# An antibody Fv against an anti-sigma factor antagonist

A phenylalanine stood out from a helix near the target's C-terminus, a greasy ring with glutamates on either side. The target was an anti-sigma factor antagonist from the PVC group of bacteria, and the binder was an antibody Fv.

Target sequence: MKIEVRNESGVAIIKPDGRMDFNALSEFTGALNRSIQEGANKILIDFSSLEYMSSAGIRALMEGMKRLEPRHGVMAFCDLHPQIKELFEVVQLNKIFPIYSSEFEALDALMS

Starting design: VH: EVQLVESGGGLVQPKGSLKLSCAASGFDFSRFGMNWVRQAPGKGLEWVARITKKILPVVTYYADSVKDRFTISRDDSQSMLYLQMNNLKTEDTAMYYCVRQLFAYWGQGTSVTVSS VL: DIQMTQSPASLSASVGETVTITCRASGNIGNDLAWFQQKQGKSPQLLVYNADKLFDGVPSRFSGSGSGTQYSLKINSLQPEDFGSYYCQHMYGGKATFGGGTKLEIK

Every structure and outcome here was computed, and none was checked by experiment. Numbering runs sequentially along each chain, and binder residues are marked heavy or light.

That ring, the target's Phe104, began among heavy Leu102 and Ala104 and light Leu46, Tyr49 and Phe55. At each step, a script mutated the best design so far, the parent.

## 1. Heavy Q101G

Heavy Gln101, in CDR-H3, hydrogen-bonded to the backbone of target Asp108 and Met111 and leaned against Met111.

With glycine, the modelled interface improved, and this became the parent. Gly101 made little contact, but heavy Gly33 and Lys53 gained backbone hydrogen bonds to the target's last residue, Ser112, while some neighbouring contacts dissolved. Removing the side chain may have let the target's tail settle differently.

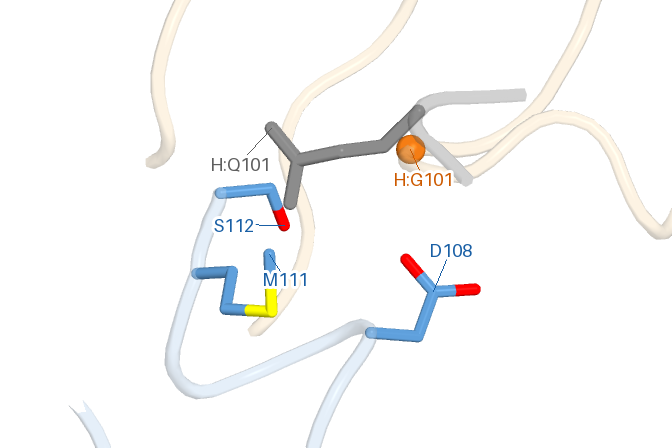
Heavy Q101G by target Asp108, Met111 and Ser112, with the old side chain gray, the new orange and the target blue. These views use one predicted model apiece and draw its polar contacts as dashes; the discussion ignores those that don't recur across predictions.

## 2. Heavy F32M/light K53V

Heavy Phe32, in CDR-H1, rested on target Asp108 and Ala109, and light Lys53, in CDR-L2, formed a salt bridge with target Glu8.

The pair ranked worse and was dropped. Methionine kept the ring's contacts, whereas valine only grazed target Glu103, making the lost positive charge the likelier cause.

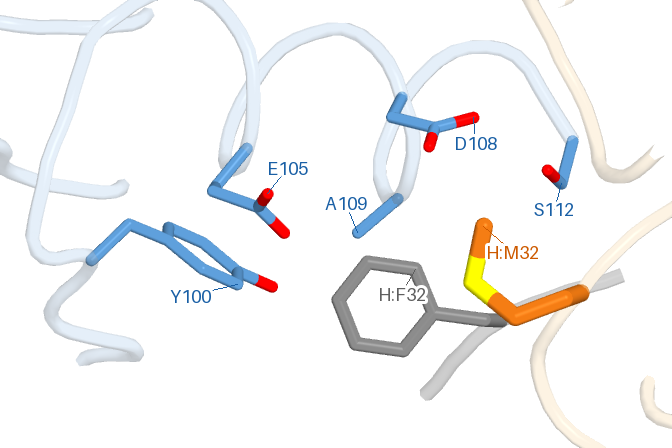
Heavy F32M with target Tyr100, Glu105, Asp108, Ala109 and Ser112.

## 3. Heavy L102M/light K53R

Heavy Leu102, in CDR-H3, lay against target Phe104, Leu107, Asp108 and Met111, its backbone hydrogen-bonded to Asp108. Light Lys53 still paired with target Glu8.

The modelled interaction got stronger, and both mutations were kept. Methionine preserved leucine's contacts. Arginine bridged both Glu8 and Glu103, despite approaching the target's positive Arg6. Its broad charged head may suit that spacing, though methionine's flexibility could also have helped.

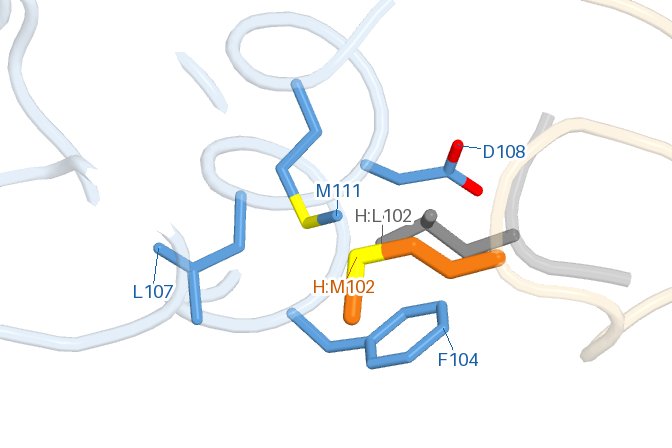
Heavy L102M with target Phe104, Leu107, Asp108 and Met111.

## 4. Heavy R100V/Y105K

In CDR-H3, heavy Arg100 formed salt bridges with target Glu105 and Asp108, and heavy Tyr105 hydrogen-bonded to Glu105.

This design was predicted to bind far worse, so the parent stayed. Valine merely brushed Asp108, lysine found no lasting partner, and light Arg53 lost target Glu8. The helix's acidic face apparently needed well-placed partners, and a positive charge nearby was no substitute.

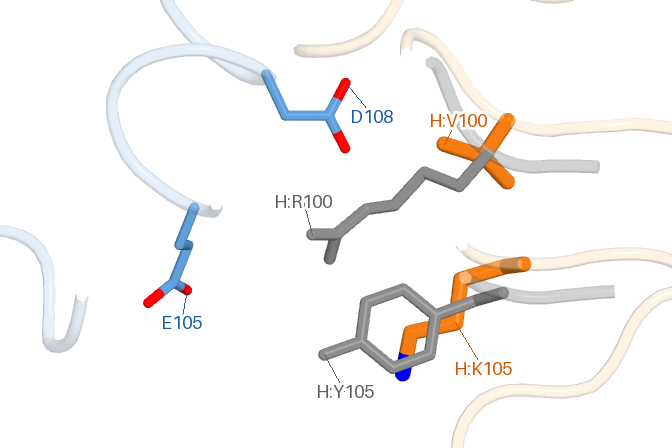
Heavy R100V/Y105K with target Glu105 and Asp108.

## 5. Heavy F32H/G33N

Heavy Phe32 covered target Asp108 and Ala109, while the backbone of heavy Gly33 held target Ser112.

The ranking was essentially unchanged, and the parent was retained. Histidine kept only Ala109, asparagine lost the Ser112 bond, and light Arg53 released target Glu8. New hydrogen bonds from heavy Arg50 and Lys53 to the target's tail perhaps compensated.

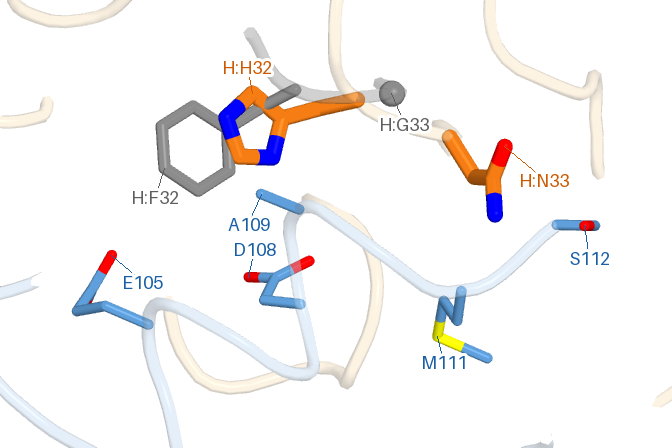
Heavy F32H/G33N with target Glu105, Asp108, Ala109, Met111 and Ser112.

## 6. Heavy R50Y/light F55L

Heavy Arg50, in CDR-H2, offered a hydrogen bond to target Ser112, and light Phe55, in CDR-L2, flanked target Phe104.

The result scored below the parent and was discarded. Tyrosine only skimmed Met111 and Ser112, while leucine still met Phe104. Either the missing hydrogen bond or the loss of an aromatic neighbour could explain it.

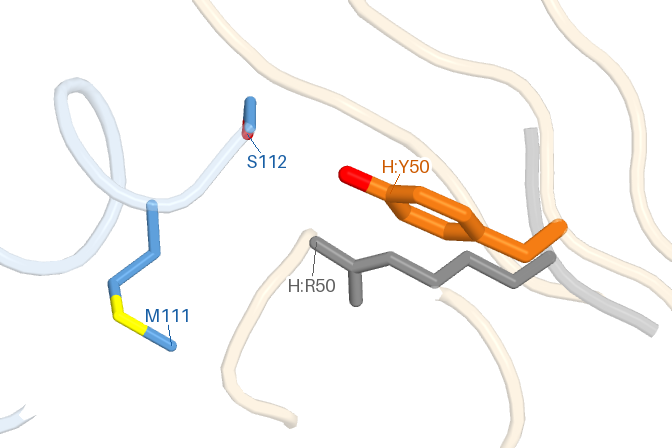
Heavy R50Y with target Met111 and Ser112.

## 7. Light Y49V/F55W

Light Tyr49, a framework residue, and light Phe55 both pressed against target Phe104.

The modelled interface deteriorated sharply, and neither mutation survived. Both replacements still touched Phe104, as did light Arg53 now, but heavy Met102 and Ala104 lost it, and heavy Tyr105 lost target Glu105. Shrinking one wall of the pocket while enlarging another probably shifted the ring away from CDR-H3.

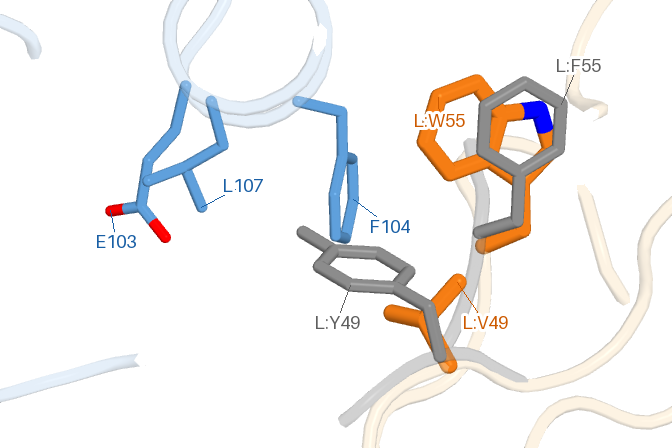
Light Y49V/F55W with target Glu103, Phe104 and Leu107.

## 8. Heavy R31D/light D32R

Heavy Arg31, in CDR-H1, by now only brushed target Pro98, Tyr100 and Ala109. Light Asp32, in CDR-L1, had slight contact with target Ser9.

These charge reversals ranked better and gave the next parent. Heavy Asp31 remained peripheral, but light Arg32 lay against Ser9 and hydrogen-bonded to it. Arginine's reach plausibly explained the gain, although neither mutation was tested alone.

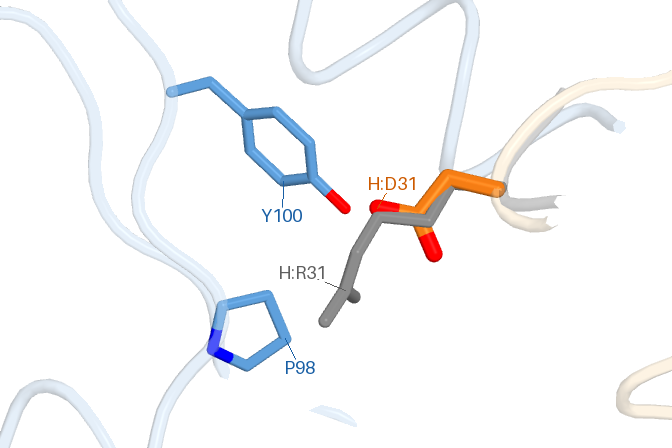
Heavy R31D with target Pro98 and Tyr100.

## 9. Light R32D/Y49E

Light Arg32 held target Ser9, and light Tyr49 lined the pocket around target Phe104.

The design ranked far worse and was set aside. The prediction could not place the binder reliably, so no contacts could be read. Earlier parents had carried light Asp32, which cast suspicion on the glutamate: it would put a negative charge beside a hydrophobic ring on an acidic surface.

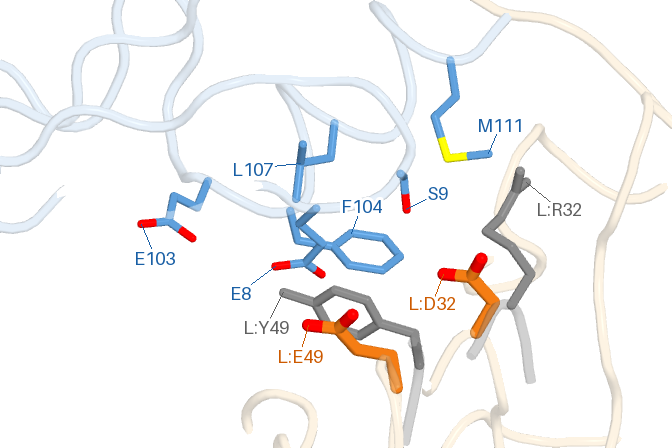
Light R32D/Y49E with target Glu8, Ser9, Glu103, Phe104, Leu107 and Met111.

## 10. Heavy D31V/M102W

Heavy Asp31 sat loosely near target Tyr100, Ala109 and Ser112. Heavy Met102 covered target Phe104, Leu107, Asp108 and Met111.

The modelled interaction got weaker, leaving the parent in place. Valine stayed marginal, while tryptophan kept methionine's contacts and also reached target Ser9. The contacts did not explain the decline, though so large a ring may have fitted awkwardly.

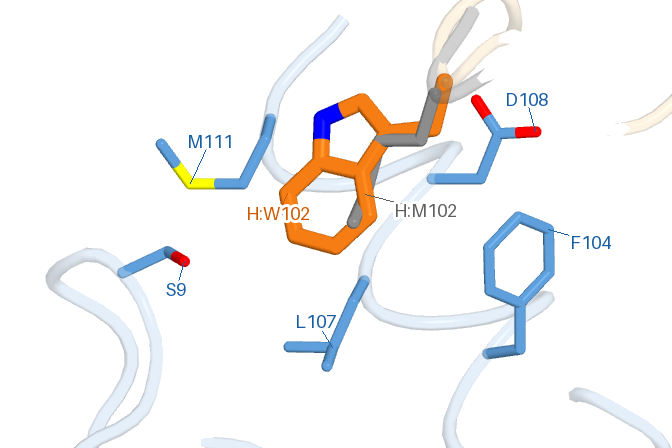
Heavy M102W with target Ser9, Phe104, Leu107, Asp108 and Met111.

## 11. Light R32S/D56P

Light Arg32 hydrogen-bonded to target Ser9, and light Asp56, in CDR-L2, just reached target Ser102.

This pair was predicted to bind worse and was rejected. Neither new residue kept hold of the target, although light Tyr49 gained a hydrogen bond to target Glu103. Serine was presumably too short to reach Ser9, and proline may also have strained its loop.

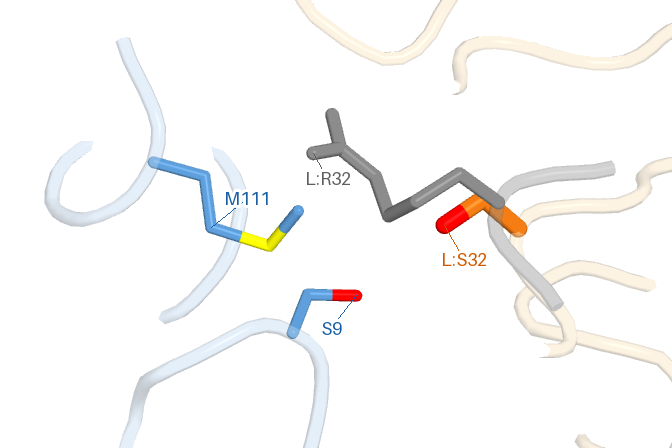
Light R32S with target Ser9 and Met111.

## 12. Heavy M102Y/light R53E

Heavy Met102 occupied the patch between target Phe104 and Met111, while light Arg53 bridged target Glu8 and Glu103.

The variant scored far below the parent and went no further. No trustworthy binding arrangement emerged. A glutamate facing those target glutamates would be expected to repel them, and tyrosine's rigid, polar-tipped ring may have added to the trouble.

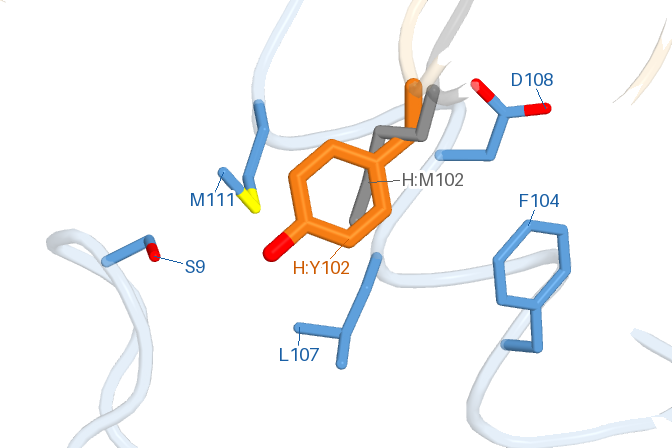
Heavy M102Y with target Ser9, Phe104, Leu107, Asp108 and Met111.

## 13. Heavy M102I/light Y49M

Heavy Met102 and light Tyr49 both met target Phe104, the methionine also touching Leu107, Asp108 and Met111.

Here the modelled interface deteriorated greatly, and the parent stood. Isoleucine kept Asp108 and Met111 but lost Phe104 and Leu107. Light Met49 still touched Phe104, while heavy Tyr105 lost target Glu105. A side chain branching near the backbone, together with a missing aromatic wall, likely loosened the pocket.

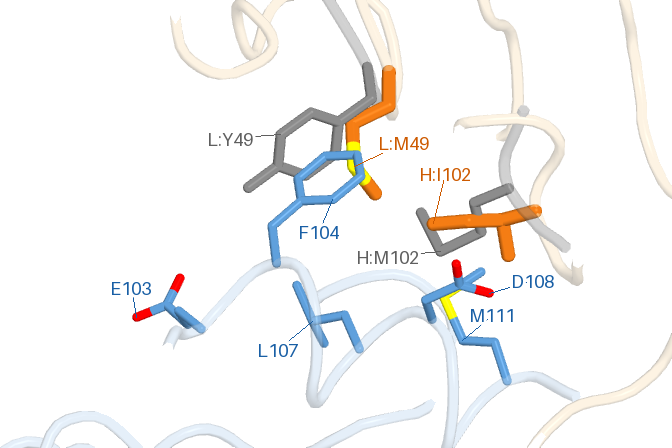
Heavy M102I/light Y49M with target Glu103, Phe104, Leu107, Asp108 and Met111.

## 14. Heavy F32S/light R53S

Heavy Phe32 lay over target Asp108 and Ala109, and light Arg53 paired with target Glu8 and Glu103.

The two serines ranked worse and were not kept. The heavy one scarcely reached Asp108, and the light one had no persistent contact. Heavy Lys53 also lost its backbone bond to target Ser112. Heavy Asp31 gained a hydrogen bond to target Tyr100, apparently too little to offset the lost packing and salt bridges.

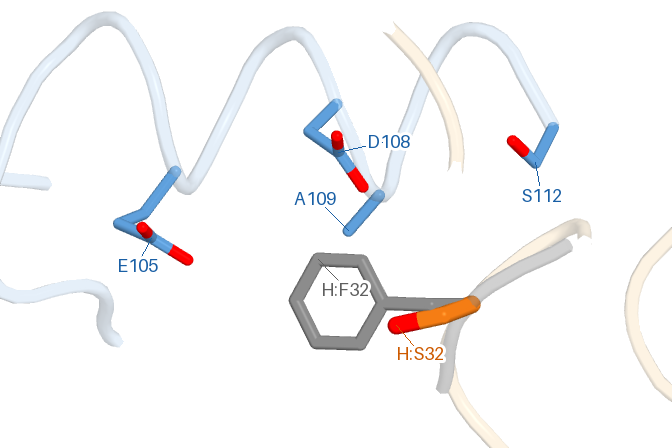
Heavy F32S with target Glu105, Asp108, Ala109 and Ser112.

## 15. Heavy I55L/M102L

Heavy Ile55, in CDR-H2, had no regular contact with the target. Heavy Met102 spanned target Phe104, Leu107, Asp108 and Met111.

The modelled interaction became weaker, and the parent remained. Heavy Leu55 stayed off the target, and heavy Leu102 missed Met111. That hinted at an advantage for methionine's length, although leucine had reached Met111 in earlier designs.

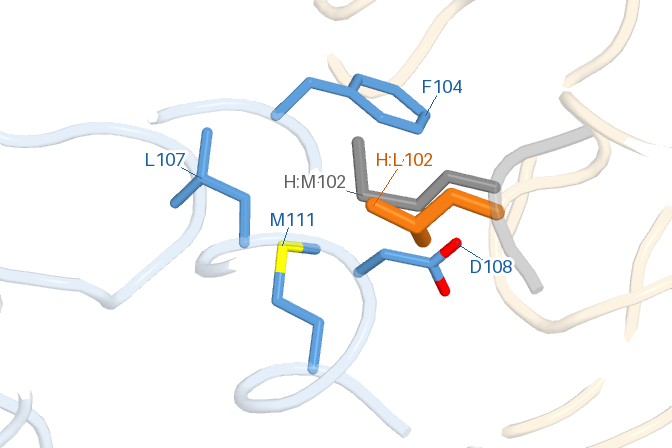
Heavy M102L with target Phe104, Leu107, Asp108 and Met111.

## The best design

The best design came from step 8 and carried heavy R31D/Q101G/L102M and light D32R/K53R. It was predicted to bind far better than the start, with moderate confidence in its interface.

Final design: VH: EVQLVESGGGLVQPKGSLKLSCAASGFDFSDFGMNWVRQAPGKGLEWVARITKKILPVVTYYADSVKDRFTISRDDSQSMLYLQMNNLKTEDTAMYYCVRGMFAYWGQGTSVTVSS VL: DIQMTQSPASLSASVGETVTITCRASGNIGNRLAWFQQKQGKSPQLLVYNADRLFDGVPSRFSGSGSGTQYSLKINSLQPEDFGSYYCQHMYGGKATFGGGTKLEIK

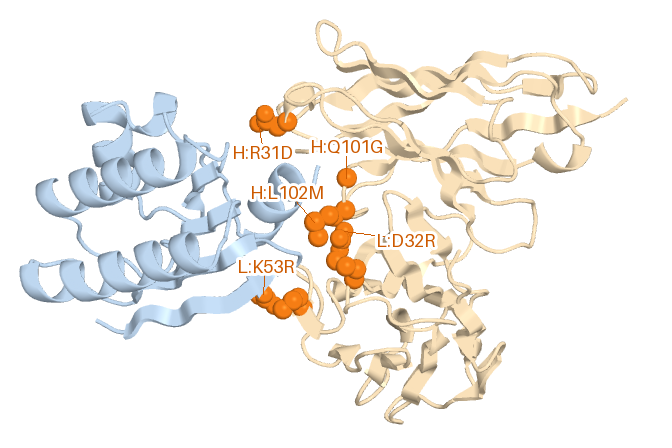
The whole final complex, with the target pale blue, the binder pale orange and side chains differing from the start as orange spheres.

## What this target wants

Because most mutations came in pairs, these preferences were largely inferred. The predictions favored enclosing target Phe104 with light Leu46, Tyr49 and Phe55, heavy Ala104, and a flexible, unbranched methionine at heavy 102 that also reached target Leu107 and Met111.

Around that core, they favored partners for the target's acids: heavy Arg100 for Glu105 and Asp108, heavy Tyr105 for Glu105, and light Arg53 for Glu8 and Glu103. At the edges, they favored a long hydrogen-bond donor at light 32 for target Ser9, a ring at heavy 32 over target Ala109, and glycine at heavy 101, with backbone bonds from heavy Gly33 and Lys53 securing target Ser112.

The predictions argued against replacing light Tyr49, putting bulky rings or isoleucine at heavy 102, stripping the positive charge from heavy 100 or light 53, and placing acids at light 49 or 53.